The nanobody covers a largely helical face of an acyl-CoA-binding protein from Thiomicrorhabdus, along with the neighboring loops. This surface mixes nonpolar side chains with charged ones, many of them glutamates. All structures and effects on binding described here are computed predictions, and none is measured.

Target sequence: MSTPEPQNLSEALELYNDLYALTSQTQGFPYAEECLLSALYRQATIGDCIGSRPSRKEYFERHKFDVWHELKGMPQEDAEVLFIQELMRVNQELTQTIETTAA

Starting nanobody: QVQLQESGGGLVQAGGSLRLSCAASGSDISTYSMGWYRQAPGKQRELVAHSYRSIVNIYADSVKGRFTISRDNAKNTVYLQMNSLKPEDTAVYYCNAYRASPGGRVDEYWGQGTQVTVSS

In silico complex, binder last:
Amino acid sequence: MSTPEPQNLSEALELYNDLYALTSQTQGFPYAEECLLSALYRQATIGDCIGSRPSRKEYFERHKFDVWHELKGMPQEDAEVLFIQELMRVNQELTQTIETTAA
Amino acid sequence: QVQLQESGGGLVQAGGSLRLSCAASGSDISTYSMGWYRQAPGKQRELVAHSYRSIVNIYADSVKGRFTISRDNAKNTVYLQMNSLKPEDTAVYYCNAYRASPGGRVDEYWGQGTQVTVSS
Repeated sequence: MSTPEPQNLSEALELYNDLYALTSQTQGFPYAEECLLSALYRQATIGDCIGSRPSRKEYFERHKFDVWHELKGMPQEDAEVLFIQELMRVNQELTQTIETTAA
Repeated sequence: QVQLQESGGGLVQAGGSLRLSCAASGSDISTYSMGWYRQAPGKQRELVAHSYRSIVNIYADSVKGRFTISRDNAKNTVYLQMNSLKPEDTAVYYCNAYRASPGGRVDEYWGQGTQVTVSS
């Protein structure tokens, strides 16, 4: 189950969307991984967190915003590198089958 | 397969400090997101602090500026440094480990909990 590493953010987003679709067929995208990846993507594309913090009723959106806010100061290039790295790790974890992997 | 063991809880006066430890065995914590949760009597368990794969830490509003989560990978241990403790911090504190798993599942483990009691 070897996926080539994306060369840029656009290719990485395609992989992210494929994983999101895959997981929607089962239990959905793991919550913590989605929060981290969402924050890194926003930091890479927008930069430091902007806008108003979502209300307490919007629990998931508020949590994603808070994680993004904590990335303040991270250069966009660094956020892109981390996004790709964490996405590849999540891809490995979600798709790795120990007994069938040809090491 | 992962076991988490909390320690460091106890009785402390308001304004004091405690450091909780969560020792992990069975797997390397560097591959997990690690967190601290707490539950006071009659209340729902709530997030205290969460370390997203050592990239970024997030804290509940009620503890920001007072609590710090940290890791020691060599000891396979995560810590919660609790300063300026208040009676409302009284709770059982739980360590949590979380990671994605094949098939869109998650591997999630909890410790047994350690009691923290803050007297006024």

Numbering runs sequentially along each chain and follows no antibody scheme. In the starting model, the binder's CDR2 lies across the helices, with Tyr52 against target Ala32, Cys35, Leu36 and Val67, and Arg53 among acidic residues. Its CDR3 runs over target Pro30 toward Leu94, while framework Asp61 forms salt bridges with the target's Arg53 and Arg62. Each candidate is made from the baseline, the best design so far, and compared with it. Edits always refer to the binder.

The first candidate combines T31S, R99S, G104H and V106E, and its predicted affinity is far lower. It has no reliable pose, so only the old contacts offer clues. Binder Arg99 rests on target Glu93 and binder Val106 on target Pro30, and the edits remove a positive charge and add a negative one near an acidic surface. Histidine may also crowd the target loop beside binder Gly104.

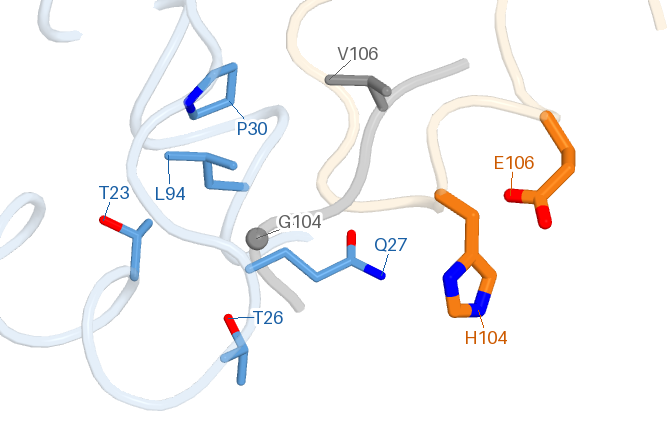
G104H and V106E overlaid on the baseline pose near target Thr23, Thr26, Gln27, Pro30 and Leu94, with old side chains gray, new ones orange and target residues blue. Here and below, any dashes link polar atoms that lie close in one sampled model; the text counts only contacts that most of the models share.

R53S, R99L, S101N and G103Q together score below the baseline, with no dependable placement. Binder Arg53 forms salt bridges with target Glu33, Glu86 and Glu93, despite the like charge of target Arg89 nearby. Serine has neither the reach nor the charge to replace it, a plausible cost that cannot be separated from the other edits.

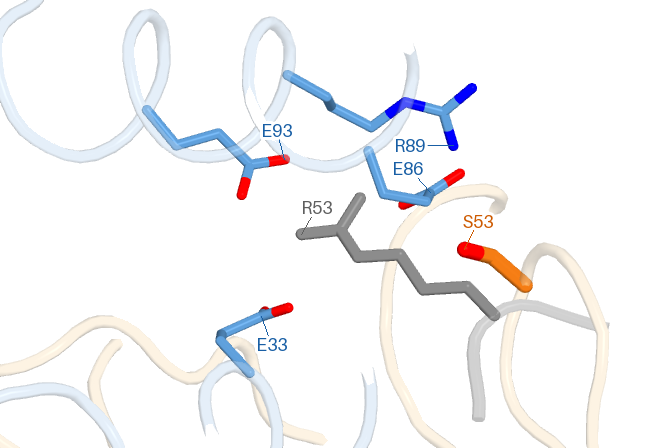
R53S overlaid on the baseline pose, with target Glu33, Glu86, Arg89 and Glu93.

R99K alone leaves predicted affinity about the same. The CDR3 arginine lies against target Glu93, whereas lysine only brushes Glu33 and Glu93. Keeping a positive charge in this neighborhood may matter more than close packing. The baseline stays.

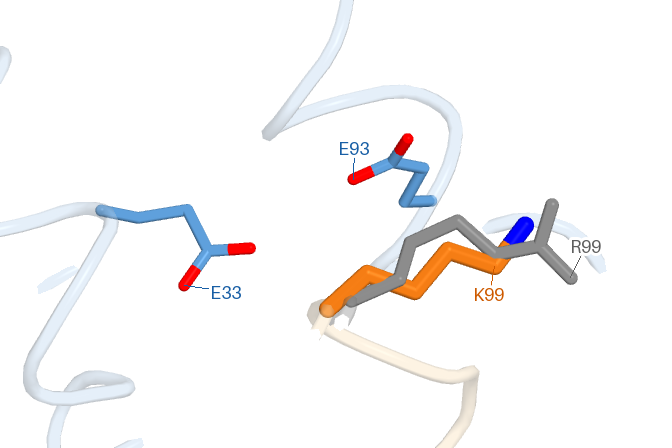
R99K beside target Glu33 and Glu93.

T31S, in CDR1, scores level with the baseline and is not kept. Threonine and serine both just graze target Glu93, so the extra methyl group appears to contribute little.

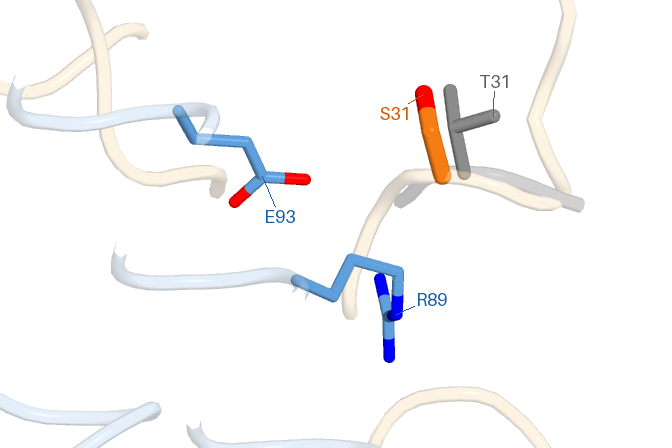
T31S beside target Arg89 and Glu93.

R99E is predicted to diminish binding sharply, and the model no longer settles on a pose. The edit puts a carboxylate where arginine meets target Glu93, with Glu33 close by. Since lysine is tolerated, charge repulsion is the likely explanation.

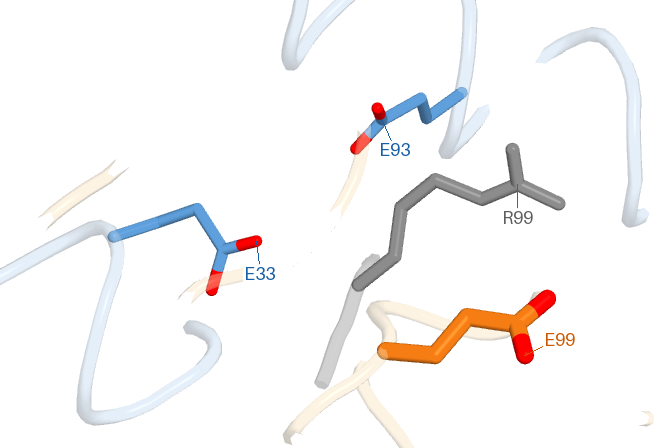
R99E beside target Glu33 and Glu93.

The calculation disfavors Y98L. In CDR3, Tyr98 lies against target Pro30 and Ala32 and hydrogen bonds to the backbone of target Tyr31. Leucine remains hydrophobic but lacks the flat ring and the hydroxyl. Either loss could matter, and the candidate's pose is too uncertain to say which.

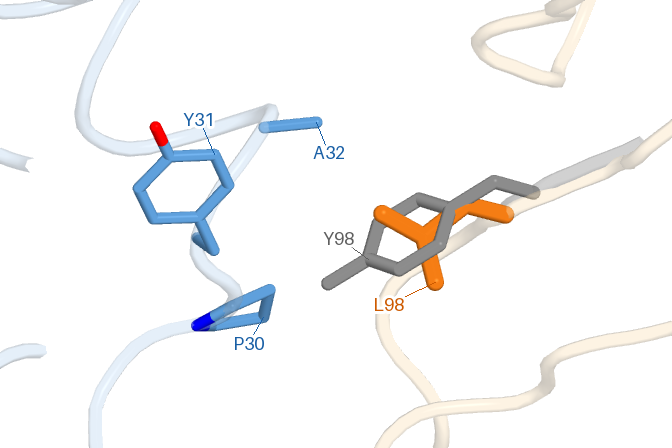
Y98L beside target Pro30, Tyr31 and Ala32.

With S101W, predicted affinity is much lower and the placement is unresolved. Binder Ser101 makes only glancing contact with target Glu93 and Leu94. That need not mean there is free space: an indole may be too bulky to fit between the CDR3 loop and the target helix.

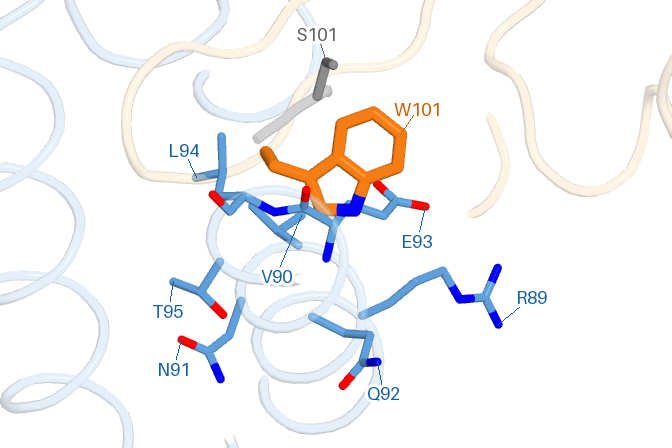
S101W overlaid on the baseline pose, with the target stretch from Arg89 to Thr95.

S30G, R53A, G103P and R105K are expected to hurt considerably as a set, and they yield no trustworthy pose. Alanine cannot make the salt bridges of binder Arg53. Proline restricts the backbone at binder Gly103, which hydrogen bonds to target Thr26 and Leu94. Both look more disruptive than altering the faint contact of binder Ser30 with target Arg89, or exchanging basic residues beside target Gln27.

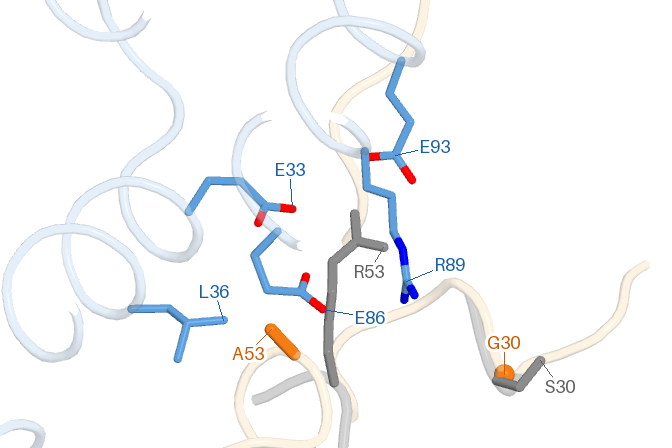
R53A and S30G overlaid on the baseline pose, with target Glu33, Leu36, Glu86, Arg89 and Glu93.

The candidate with Y98F, R99S, A100H and G103K scores far below the baseline. Its pose is uncertain, but several costs are conceivable. Phenylalanine lacks the hydroxyl of binder Tyr98, and serine drops the charge beside target Glu93. Histidine must also fit where the small binder Ala100 nestles among target Pro30, Glu33 and Leu94.

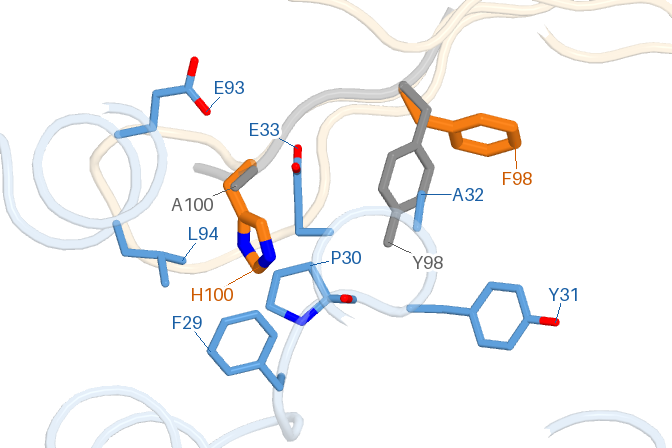
A100H and Y98F overlaid on the baseline pose, with target Pro30, Tyr31, Ala32, Glu33 and Leu94.

Y52F, V56N, A100Y and R105L are strongly disfavored by the calculation, which finds no firm arrangement for the complex. Binder Tyr52 loses the hydroxyl that can bond to target His63, and a polar amide replaces the valine lying on target Glu70 and Leu71. A large ring again enters the snug site of binder Ala100, so crowding is one possible cause.

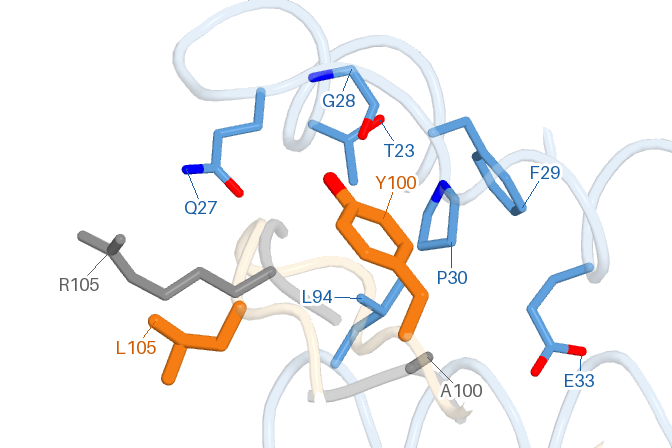
A100Y and R105L overlaid on the baseline pose, with target Gln27, Pro30, Glu33 and Leu94.

T31S, I58T, S101G and E108D together are predicted to boost binding, and all are carried into the new baseline. In CDR2, Ile58 lies on target His63, Asp66 and Val67, while the smaller, more polar threonine keeps only Val67. Binder Ser31 and Gly101 remain marginal contacts, and position 108 has no persistent partner before or after.

Elsewhere, binder Ile55 gains packing against target Leu82 and binder Arg53 against target Glu86, while binder Tyr52 loses its hydrogen bond to target His63. CDR2 may be settling a little differently. No single edit can take the credit, though T31S has little effect by itself.

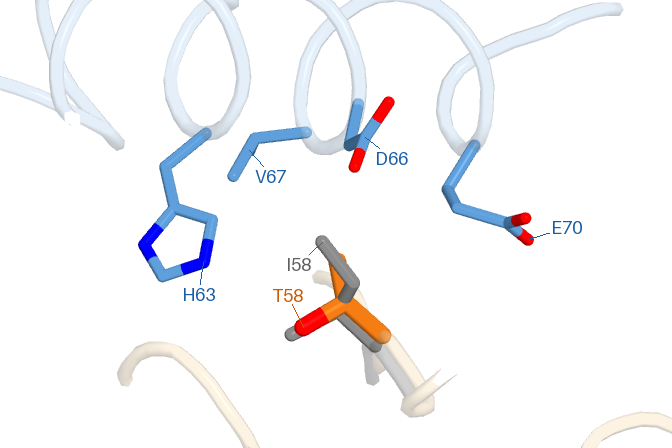
I58T beside target His63, Asp66, Val67 and Glu70.

Predicted affinity is far lower with T58D, R99Y, G101L and G103P, and no convincing pose emerges. Aspartate replaces the threonine on target Val67, bringing negative charge near target Asp66 and Glu70. Meanwhile CDR3 loses a positive charge and two flexible glycines, including Gly103, whose backbone bonds to that of target Leu94. Repulsion and loop distortion could both contribute.

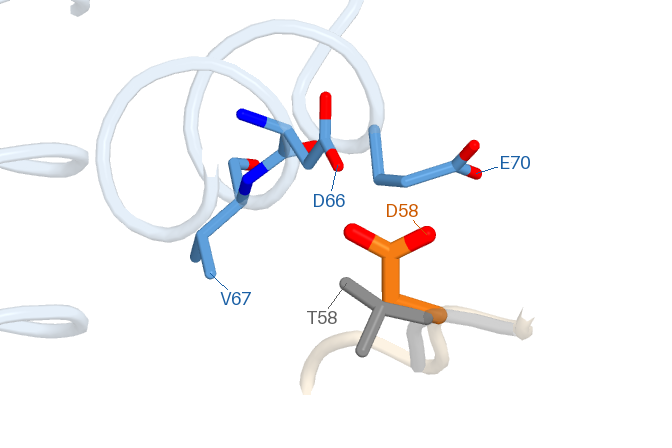
T58D overlaid on the baseline pose, with target Asp66, Val67 and Glu70.

V106A is expected to help and joins the baseline. The CDR3 valine sits against target Pro30, whereas alanine gives up that contact and only skims target Gln27. The contacts do not explain the gain, although removing a branched side chain might let the loop sit more comfortably.

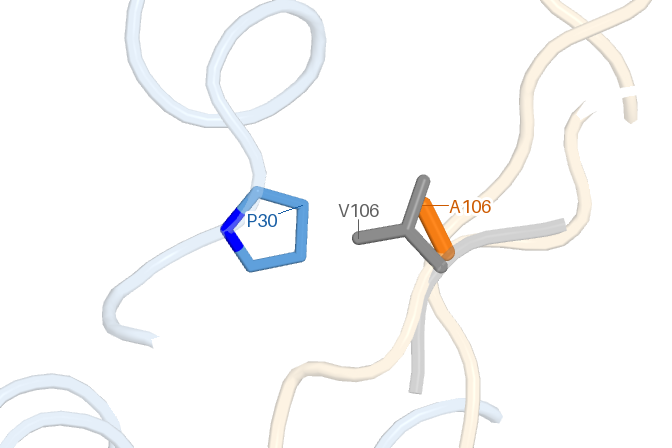
V106A beside target Pro30.

R53Y, N57D, G101A and R105K score well below this baseline, without a credible pose. Tyrosine might imitate the packing of binder Arg53 against target Leu36 and Arg89, but it cannot form the salt bridges. N57D also adds a negative charge near target Glu70. The electrostatic match probably suffers, though no edit is isolated.

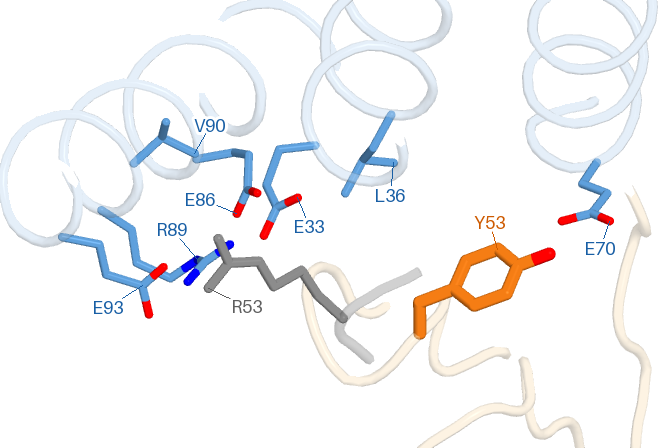
R53Y with target Glu33, Leu36, Glu86, Arg89 and Glu93.

The combination of N57P, Y98R, P102G and A106V is predicted to diminish binding greatly, leaving the placement in doubt. It removes the ring of binder Tyr98 from target Pro30, Tyr31 and Ala32 and restores the less favored valine at binder position 106. Adding a proline to CDR2 and taking one from CDR3 may also reshape both loops.

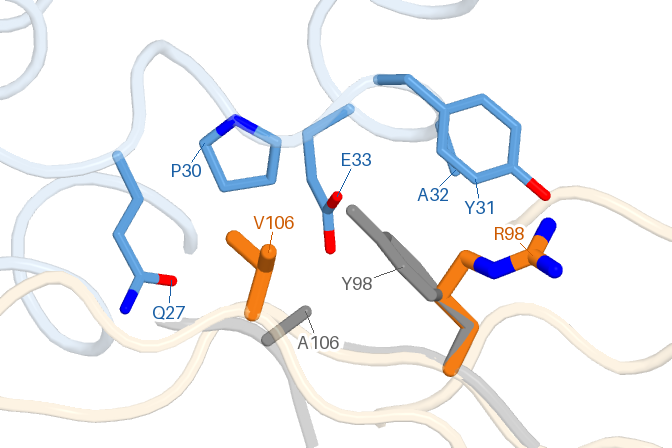
Y98R and A106V overlaid on the baseline pose, with target Gln27, Pro30, Tyr31, Ala32 and Glu33.

With S33T, predicted affinity is higher, and the edit is carried forward. The CDR1 serine scarcely reaches target Ala32, but threonine packs against it, suggesting that the added methyl fills a small nonpolar gap. The gain comes even though binder Tyr37 loses a hydrogen bond to target Tyr31 and binder Ala100 no longer packs against target Leu94.

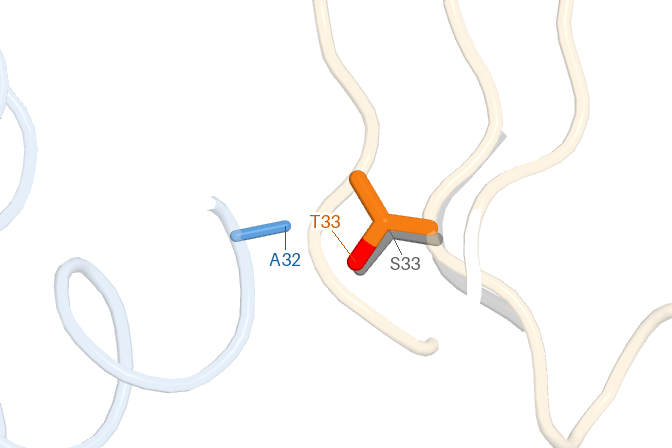
S33T beside target Ala32.

H50N, Y98Q, A100D and G103F are expected to hurt badly, and the model cannot place this candidate with confidence. Binder Ala100 lies against target Pro30 and Glu33 and hydrogen bonds to the latter through its backbone, so aspartate would put like charges side by side. Losing the ring at binder position 98 and the glycine at 103 may add to the cost. Binder His50 has only slight contact with target Tyr31 to lose.

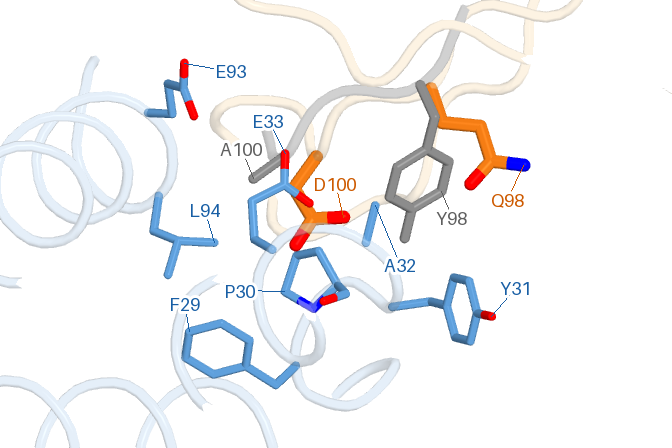
A100D and Y98Q overlaid on the baseline pose, with target Pro30, Tyr31, Ala32 and Glu33.

The reversion S31T makes no appreciable difference to predicted affinity, so serine stays. Serine lightly touches target Arg89 and Glu93, and threonine only Glu93. This peripheral position seems to accept either.

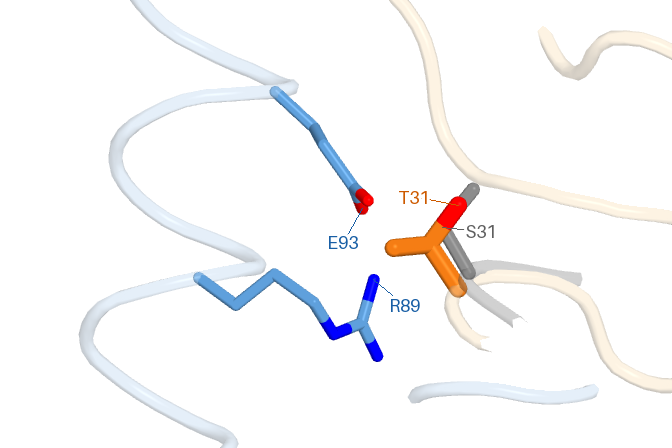
S31T beside target Arg89 and Glu93.

N57G scores far below the baseline and has no reliable pose. Binder Asn57 hardly meets target Glu70, so lost contact is a poor explanation. Glycine may instead loosen CDR2 between Val56 and Thr58, both of which bear on the target.

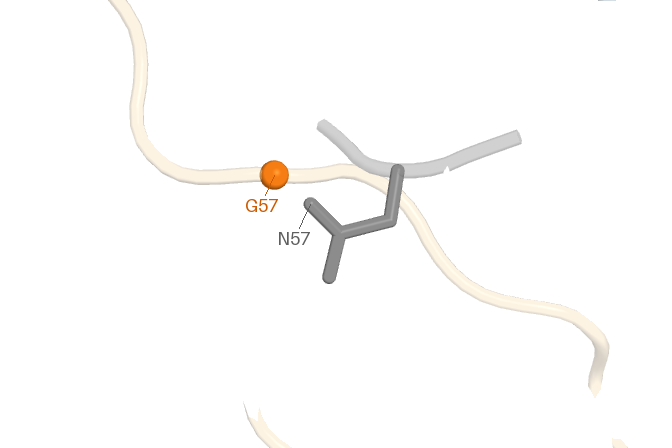
N57G, with no target residue near enough to be drawn.

The best design overall carries T31S, S33T, I58T, S101G, V106A and E108D. It scores far above the starting nanobody, and its interface is predicted with confidence.

Final nanobody: QVQLQESGGGLVQAGGSLRLSCAASGSDISSYTMGWYRQAPGKQRELVAHSYRSIVNTYADSVKGRFTISRDNAKNTVYLQMNSLKPEDTAVYYCNAYRAGPGGRADDYWGQGTQVTVSS

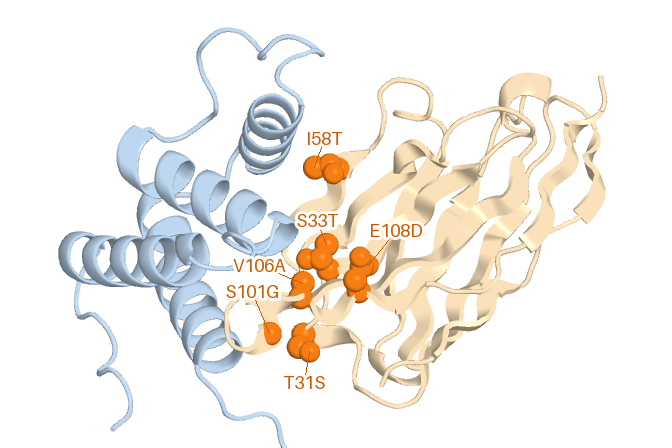
The whole final complex, with the target pale blue, the binder pale orange and side chains that differ from the start as orange spheres.

The predictions favor a binder that covers this target's nonpolar patches and complements its glutamates. In CDR2, Tyr52 covers target Ala32, Cys35, Leu36 and Val67, Ile55 reaches Leu36 and Leu82, Val56 meets Leu71, and Thr58 rests on Val67 and Glu70. Target Ala32 also suits a threonine at binder position 33, and target Pro30, Tyr31 and Ala32 prefer tyrosine to leucine at binder position 98. For charge, the calculation favors arginine or lysine at binder position 99, near target Glu93. The final model also retains the salt bridges from binder Arg53 to target Glu33 and Glu93, and from binder Asp61 to target Arg53 and Arg62.

Small side chains appear to suit CDR3: alanine at 100 and 106, and glycine at 101 and 103, the last bonding through its backbone to target Thr26 and Leu94. Support for binder Arg53, Ala100 and Gly103 comes from their contacts and from combined edits only. The clearest things to avoid, each strongly disfavored on its own in the predictions, are glutamate at binder position 99, tryptophan at 101 and glycine at 57.